# Mutating a minibinder against a rhodanese domain-containing protein

The binder covers a surface of helices and loops on its target, a rhodanese domain-containing protein, where aromatic and small nonpolar side chains lie alongside acidic and basic ones.

Target sequence: MADQKQAQKAVKRQAAEGHGGDVTPKEAWRVLSADPAAQLVDVRSAAEWTFVGVPDLGALHKKVQFVEWQRFPGMVRIAEFVDVLIAGLKKAGTIKTAPIFFICRSGHRSASAARALTALGFSATYNIAGGFEGDLDDKRHRAGVSGWKFDGLPWVQS

Starting binder, 68 residues: QALSIRERLEQYLATLRERLAAGNLSPRRRRMYEFFERKFAAYLAGRLRSVPADEYDDYADDDFDDDD

Folding the sequences together gives this model.
């Protein structure tokens, strides 16, 4: 079991409009480790999951919720995103007060997804700043300055 | 019902092929769709496991603008 003292700490976050705030990947990991109710939602495309890799919560005995925000190609917003996510969260037994962390490539799609769930009464929705791959560095490479991969958090590639 | 990742990639491939056949793409978008058509086809056939991140990012960044 994760450290209960750690689970009782307030989530370290940067205030944001329309959702619970931006958190670092390490803070998301801390809460996911400490709080059995906490969930991670990856809103990237299936192409990204397949070719880039995904967060691995196996050590925490948790599964990532994989729900695309936009449809590739053309990246049109997926109208059924909320219905699919809510169904997955209900299947996992998630209540509206549970901490829910959203991750995308670099933080933009996941902020939009966090706002969408907040509007439906989920009180602890957070965006993972930097996302999975983070921002481009000065050589136009990702995962070299920010993100889940840069922070050394567990991930797998297919 | 939710589609598996493989089923989603099959749908992506079919959509890419449809848009490539329609012939109304800019040269940049045609190159991008041809790139992904090749990669998805190879992956689904078991010939590919991953794509270098910088190669994928070069084509995907133009479409991942979510400012809404």
């Amino acid at each position: 079991m994760a450290d209960q003292k750690q689970a009782q700490k307030a989530v370290k976050r940067q205030a944001a409009e329309g959702h619970g705030g931006d958190v670092t990947p390490k803070e998301a990991w801390r809460v996911l480790s400490a709080d059995p109710a906490a969930q991670l939602v990856d809103v990237r495309s299936a192409a990204e999951w397949t070719f880039v890799g995904v967060p691995d919560l196996g050590a925490l005995h948790k599964k990532v919720q994989f729900v695309e925000w936009q449809r590739f190609p053309g990246m049109v917003r997926i109208a059924e995103f909320v219905d699919v996510l809510i169904a997955g969260l209900k299947k996992a037994g998630t209540i509206k007060t549970a901490p829910i962390f959203f991750i995308c490539r670099s933080g933009h799609r996941s902020a939009s997804a966090a706002r969408a769930l907040t509007a439906l009464g989920f009180s602890a929705t957070y965006n993972i700043a930097g996302g999975f791959e983070g921002d481009l560095d000065d050589k136009r490479h990702r995962a070299g300055v920010s993100g889940w991969k840069f922070d050394g958090l567990p991930w797998v590639q297919s | 019902q939710a589609l598996s990742i493989r089923e989603r990639l099959e749908q992506y491939l079919a959509t890419l092929r449809e848009r490539l056949a329609a012939g109304n793409l800019s040269p940049r978008r045609r190159r991008m769709y041809e790139f992904f058509e090749r990669k998805f086809a190879a992956y689904l056939a078991g010939r590919l496991r991953s794509v270098p991140a910088d190669e994928y990012d070069d084509y995907a960044d133009d479409d991942f603008d979510d400012d809404d």

All structures here are computed, and every effect on binding reflects a calculated interface score rather than an experiment. Each variant is made from the current lead, initially the starting binder, and compared with it. Mutations are always in the binder.

## Arginine 49 to alanine, phenylalanine 64 to leucine

Problem. Both sit in loops: Arg49 grazes target Thr50, Phe51 and Ser158, while Phe64 rests against target Glu48 and Met75. How do smaller side chains fare?

Solution. The variant is inferior by the score and is dropped. It cannot be placed reliably on the target, so contacts offer no explanation.

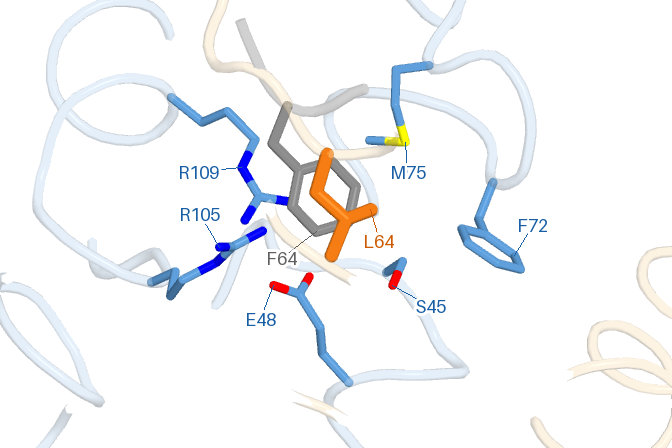
Phenylalanine 64 to leucine near Glu48 and Met75, with the old side chain gray, the new one orange and target residues blue. Dashes in these pictures mark polar contacts in a single prediction; the description keeps to bonds found in a majority of the models.

## Alanine 53 to glutamine

Problem. Ala53, in helix 3, only brushes target Glu133. What does a longer, polar side chain do?

Solution. Far superior by the score, this becomes the current lead. Gln53 hydrogen-bonds to target Glu133 and Lys149 and lies against Arg142, while binder Asp54 gains a hydrogen bond to target His141. An amide both donates and accepts hydrogen bonds, which probably suits this mixture of charges.

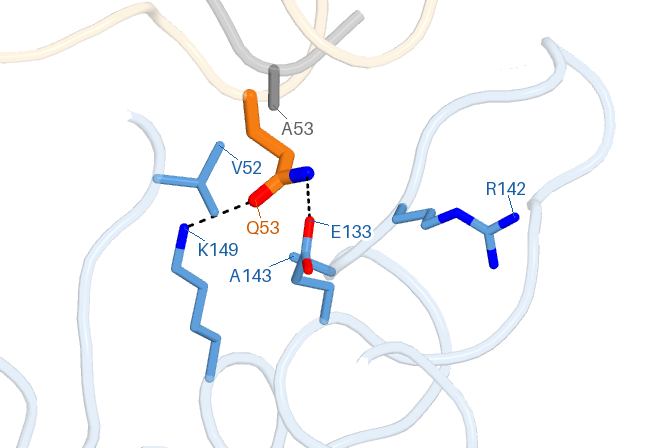
Alanine 53 to glutamine, with target Glu133, Arg142 and Lys149.

## Arginine 8 to lysine, glutamine 53 to arginine

Problem. Arg8, in helix 1, forms a salt bridge with target Glu68, and Gln53 links target Glu133 and Lys149. What follows from replacing both?

Solution. The result is far inferior and is discarded. Lys8 keeps the salt bridge, but Arg53 trades both hydrogen bonds for one to the backbone of target Arg142. That trade is the likelier cause, though neither mutation is isolated.

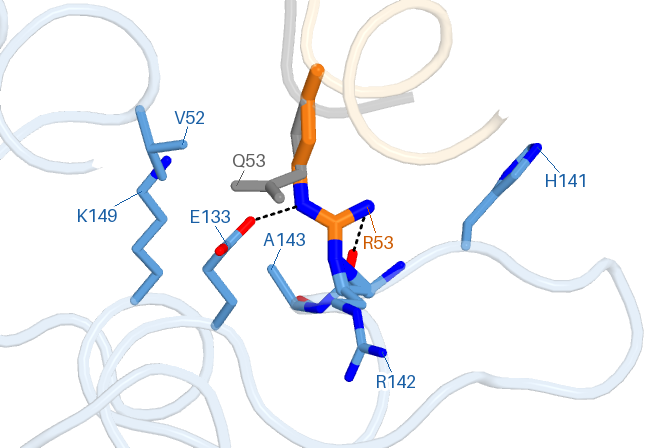
Glutamine 53 to arginine, with target Glu133, Arg142 and Lys149.

## Glutamine 53 to methionine, aspartate 63 to leucine

Problem. Gln53 bonds to target Glu133 and Lys149; loop residue Asp63 touches target Phe72 and Met75 and hydrogen-bonds to the Gly74 backbone. How do nonpolar replacements compare?

Solution. They are inferior by the score, so the lead stands. Met53 merely grazes target Phe51, and Leu63 retains only Met75. Losing the amide's hydrogen bonds plausibly contributes.

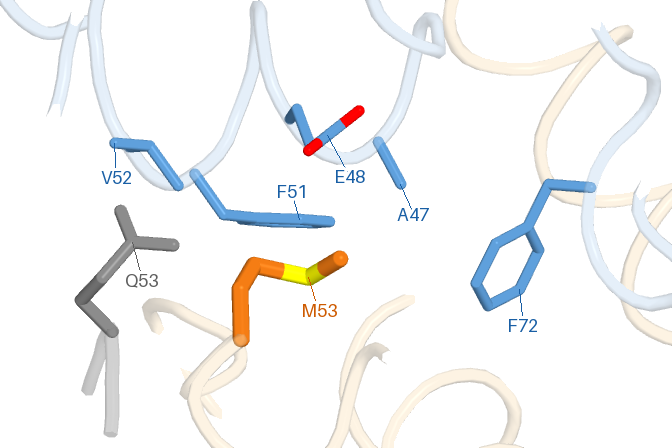
Glutamine 53 to methionine near target Phe51 and Val52, with the old binder laid onto the new pose.

## Arginine 8 to alanine, phenylalanine 40 to isoleucine

Problem. Arg8 pairs with target Glu68, and Phe40, in helix 2, contacts target Ala47, Phe51 and Phe72. What does trimming both do?

Solution. The score is about level, and the lead stays. The salt bridge disappears and Ile40 touches only target Phe51, but binder Tyr12 gains a hydrogen bond to the target's Ala46 backbone. The mutations may each matter little, or may cancel.

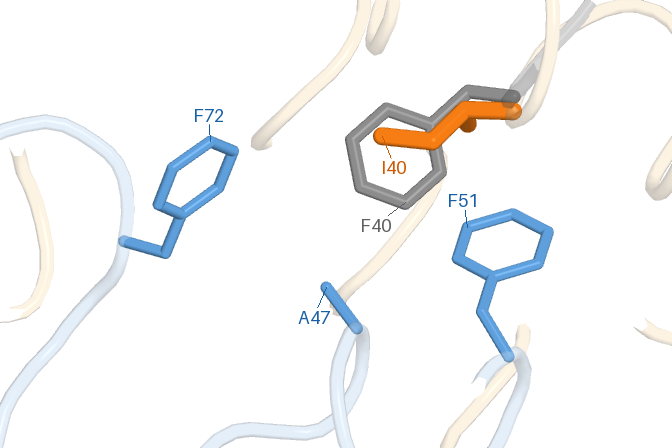
Phenylalanine 40 to isoleucine, with target Ala47, Phe51 and Phe72.

## Arginine 8 to tyrosine, phenylalanine 64 to leucine

Problem. Arg8 pairs with target Glu68, while Phe64 now lies against target Glu48, Met75, Arg105 and Arg109. How does this combination fare?

Solution. It is far inferior by the score and is dropped, with no dependable pose to explain why. Both variants containing Leu64 have lost ground, which casts suspicion on it without isolating it.

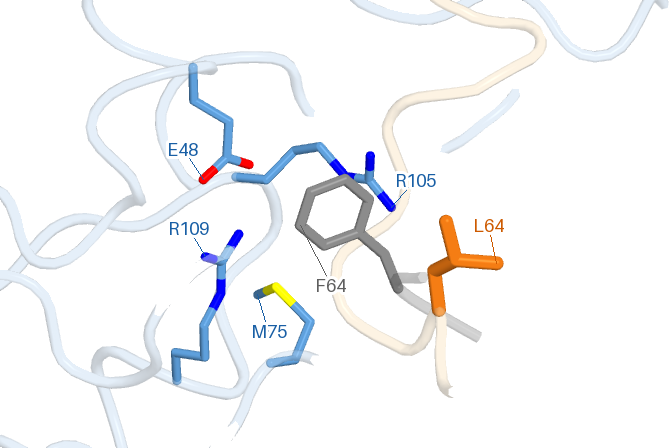
Phenylalanine 64 to leucine, with target Glu48, Met75, Arg105 and Arg109.

## Glutamine 53 to serine

Problem. Gln53 hydrogen-bonds to target Glu133 and Lys149. What happens with a shorter polar residue?

Solution. Serine is far inferior, so glutamine stays. Ser53 makes no lasting contact, and binder Asp54 and Asp57 lose touch with target His141. Polarity apparently needs enough reach to be useful here.

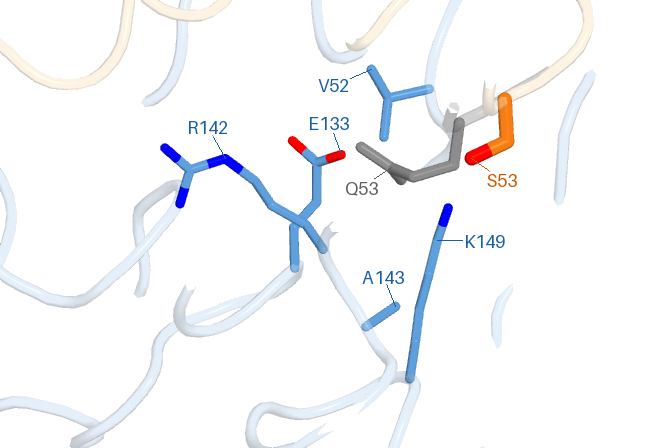
Glutamine 53 to serine, with target Glu133 and Lys149.

## Methionine 32 to arginine, tyrosine 43 to histidine

Problem. In helix 2, Met32 has no consistent partner, and Tyr43 rests on target Thr50 and Phe51. What comes of changing them?

Solution. The pair is superior by the score, and both mutations carry forward. His43 keeps the same partners, and Arg32 finds no steady one. The contacts do not explain the gain.

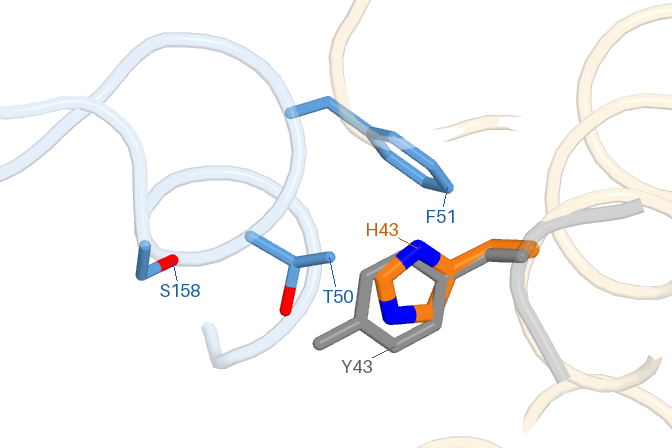
Tyrosine 43 to histidine, with target Thr50, Phe51 and Ser158.

## Tyrosine 12 to glutamate, aspartate 61 to alanine

Problem. Tyr12, in helix 1, hydrogen-bonds to target Glu68 and touches Phe72; loop residue Asp61 has no steady partner in this lead. How does the score respond?

Solution. The variant is inferior and is set aside. Glu12 still touches target Phe72 but brings negative charge near Glu68, probably causing repulsion. Ala61 skims target Leu136, Arg140 and Arg142, and its share is unknown.

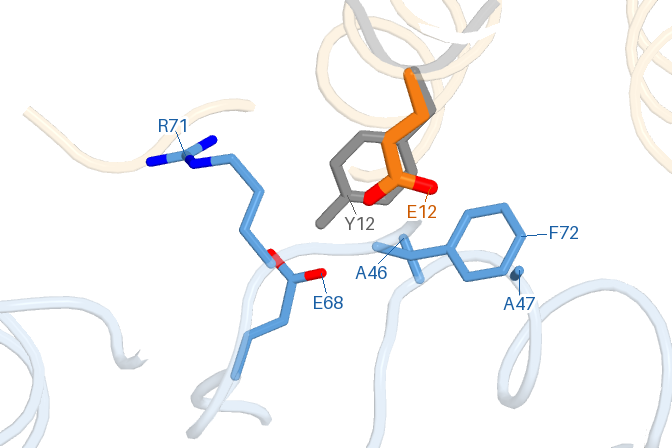
Tyrosine 12 to glutamate, with target Glu68 and Phe72.

## Isoleucine 5 to threonine

Problem. Ile5, in helix 1, leans on target Trp49. What does a smaller, more polar residue do?

Solution. By the score it is inferior, and isoleucine remains. Thr5 loses target Trp49 and scarcely reaches Thr50, suggesting that nonpolar bulk against the indole ring is useful.

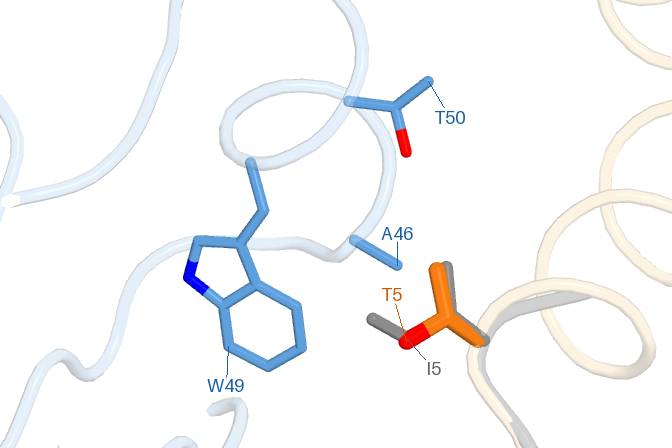
Isoleucine 5 to threonine, with target Ala46, Trp49 and Thr50.

## Phenylalanine 40 to isoleucine, aspartate 63 to leucine

Problem. Phe40 contacts target Ala47, Phe51 and Phe72, and Asp63 now forms a salt bridge with target Arg105. How do these previously tried mutations behave together?

Solution. Together they are superior by the score and give the new lead. Ile40 touches target Phe51, Leu63 meets target Phe72, and binder Tyr12 settles against target Ala46 and Ala47, hydrogen-bonding to the Ala46 backbone. Isoleucine may leave room for the tyrosine while leucine covers the ring that position 40 no longer touches, but neither earns sole credit.

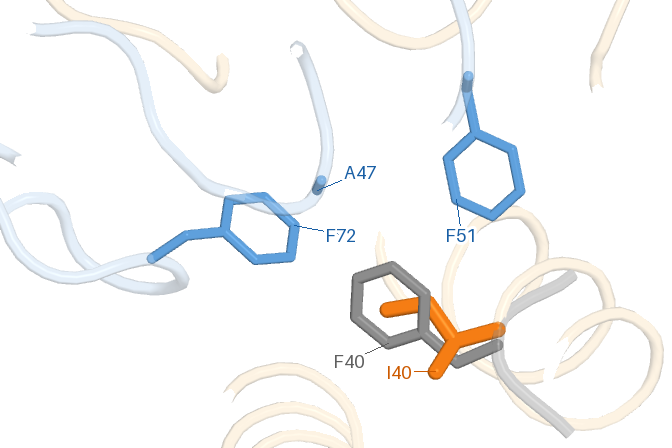
Phenylalanine 40 to isoleucine, beside target Ala47, Phe51 and Phe72.

## Aspartate 57 to alanine

Problem. Asp57, in helix 3, lies near the like charge of target Glu133, touches His141 and Arg142, and hydrogen-bonds to the Arg142 backbone. What does removing its carboxylate do?

Solution. The variant is far inferior, so aspartate stays. Ala57 holds no stable contact, and the backbone hydrogen bond between binder Val51 and target Phe51 also goes. Aspartate's contacts seem to outweigh any repulsion.

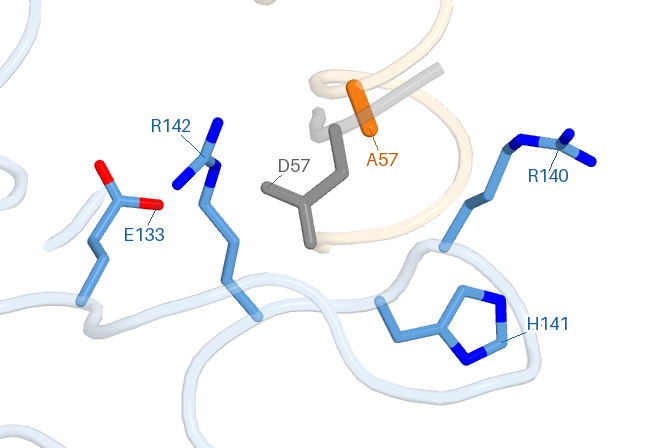
Aspartate 57 to alanine, with target Glu133, His141 and Arg142.

## Isoleucine 40 to phenylalanine, serine 50 to aspartate

Problem. Ile40 touches target Phe51, and loop residue Ser50 touches target Gln157. What results from restoring the ring and adding a charge?

Solution. This proves far inferior by the score and is dropped. Phe40 regains target Ala47 and Phe72, while Asp50 loses target Gln157. Binder Tyr12 and Val51 lose their hydrogen bonds to the target backbone. Crowding by the ring, a disturbed loop or both could be responsible.

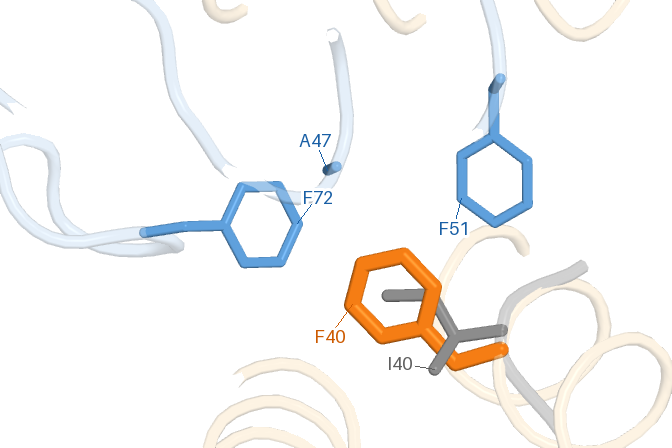
Isoleucine 40 to phenylalanine, with target Ala47, Phe51 and Phe72.

## Isoleucine 40 to lysine, phenylalanine 64 to tyrosine

Problem. Ile40 meets target Phe51; Phe64 contacts target Glu48, Phe72 and Met75, and its backbone bonds to Arg105. How do more polar residues compare?

Solution. They are far inferior, leaving the lead unchanged. Burying a charge or a hydroxyl among nonpolar groups could be costly, but no trustworthy pose emerges to support that guess.

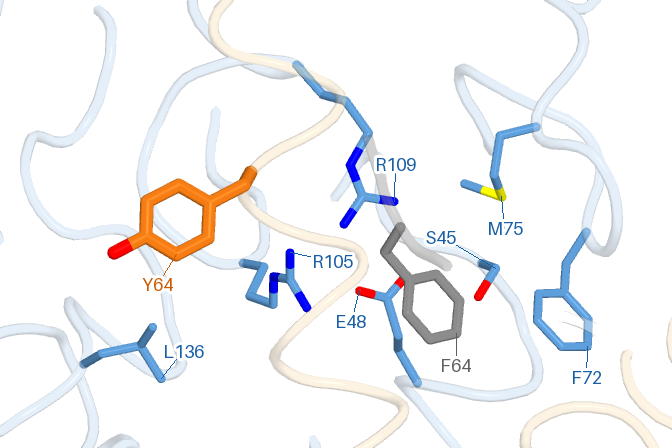
Phenylalanine 64 to tyrosine near target Glu48, Phe72 and Met75, with the variant laid onto the earlier design's pose.

## Tyrosine 12 to leucine, serine 50 to glutamate

Problem. Tyr12 hydrogen-bonds to target Glu68 and the Ala46 backbone and touches Ala47 and Phe72; Ser50 meets target Gln157. What does replacing both do?

Solution. Inferior by the score, the variant is not kept. Leu12 contacts target Phe72 and Pro73 but makes neither hydrogen bond. Glu50 keeps target Gln157, yet binder Val51 parts from target Phe51. Either loss could account for the decline.

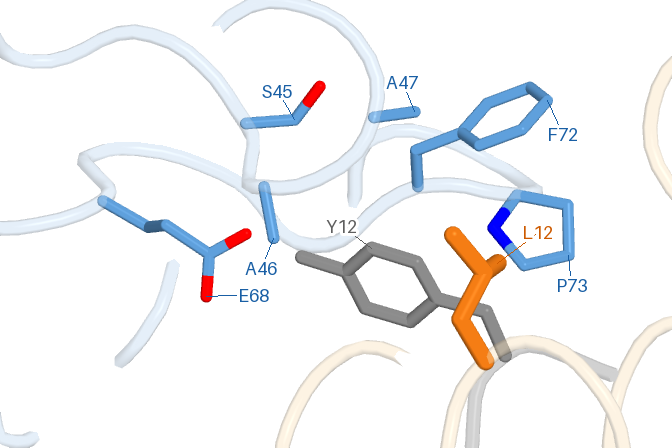
Tyrosine 12 to leucine, with target Ala46, Glu68, Phe72 and Pro73.

## Tyrosine 12 to glutamine, arginine 49 to lysine

Problem. Tyr12 engages target Ala46, Ala47, Glu68 and Phe72, while Arg49 only brushes target Thr50, Phe51, Gln157 and Ser158. Where does this variant stand?

Solution. It is roughly equal by the score, and the lead is retained. Gln12 keeps the hydrogen bond to target Glu68 and the Phe72 contact, and Lys49 stays peripheral. This suggests that bonding to Glu68 matters more than having a ring or bonding to Ala46.

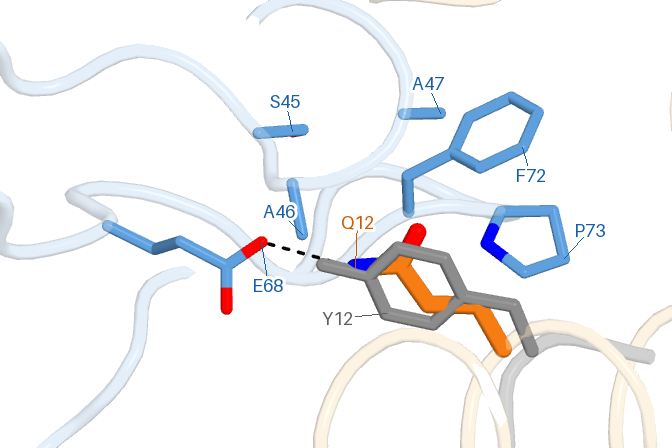
Tyrosine 12 to glutamine, with target Ala46, Glu68 and Phe72.

## Leucine 16 to isoleucine

Problem. Leu16, in helix 1, lies against target Phe72 and Pro73. What does moving its branch point do?

Solution. The score is essentially unchanged, and leucine stays. Ile16 keeps both partners, so this patch appears to accept either shape.

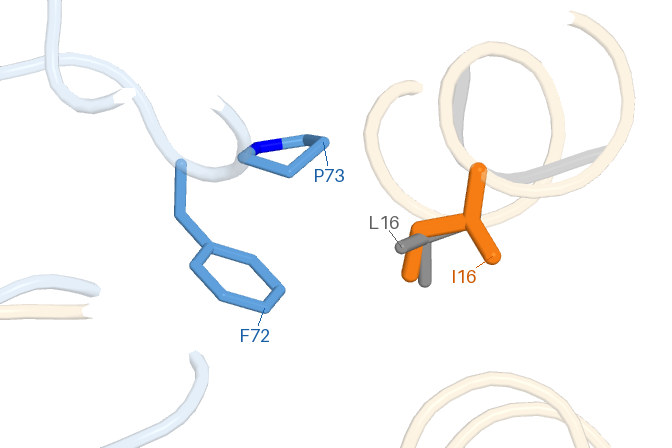
Leucine 16 to isoleucine, with target Phe72 and Pro73.

## The resulting design and the target's preferences

Best design overall: QALSIRERLEQYLATLRERLAAGNLSPRRRRRYEFFERKIAAHLAGRLRSVPQDEYDDYADDLFDDDD

It carries alanine 53 to glutamine, methionine 32 to arginine, tyrosine 43 to histidine, phenylalanine 40 to isoleucine and aspartate 63 to leucine. It is far superior to the start by the score, and its interface is predicted with confidence.

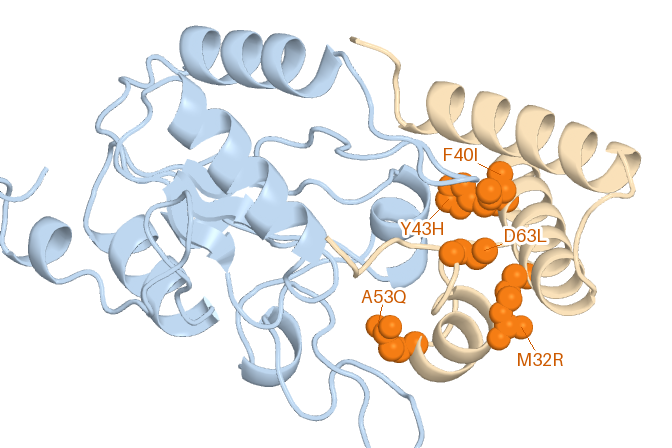
The final complex, with the target pale blue, the binder pale orange and side chains that differ from the start as orange spheres.

The predictions most clearly favor two polar residues in binder helix 3: Gln53, an amide long enough to reach target Glu133 and Lys149, and Asp57, which bonds to the backbone of target Arg142. In helix 1 they favor nonpolar Ile5 against target Trp49 and, less certainly, a neutral hydrogen-bond donor at position 12 for target Glu68. Either leucine or isoleucine serves at 16.

Around target Phe51, Phe72 and Met75, the predictions favor binder Ile40, His43, Leu63 and Phe64, though that evidence comes from paired mutations. They argue against shortening binder residues 5, 53 or 57 and, more tentatively, against acids at 12 or 50, lysine at 40, arginine or methionine at 53, and leucine or tyrosine at 64.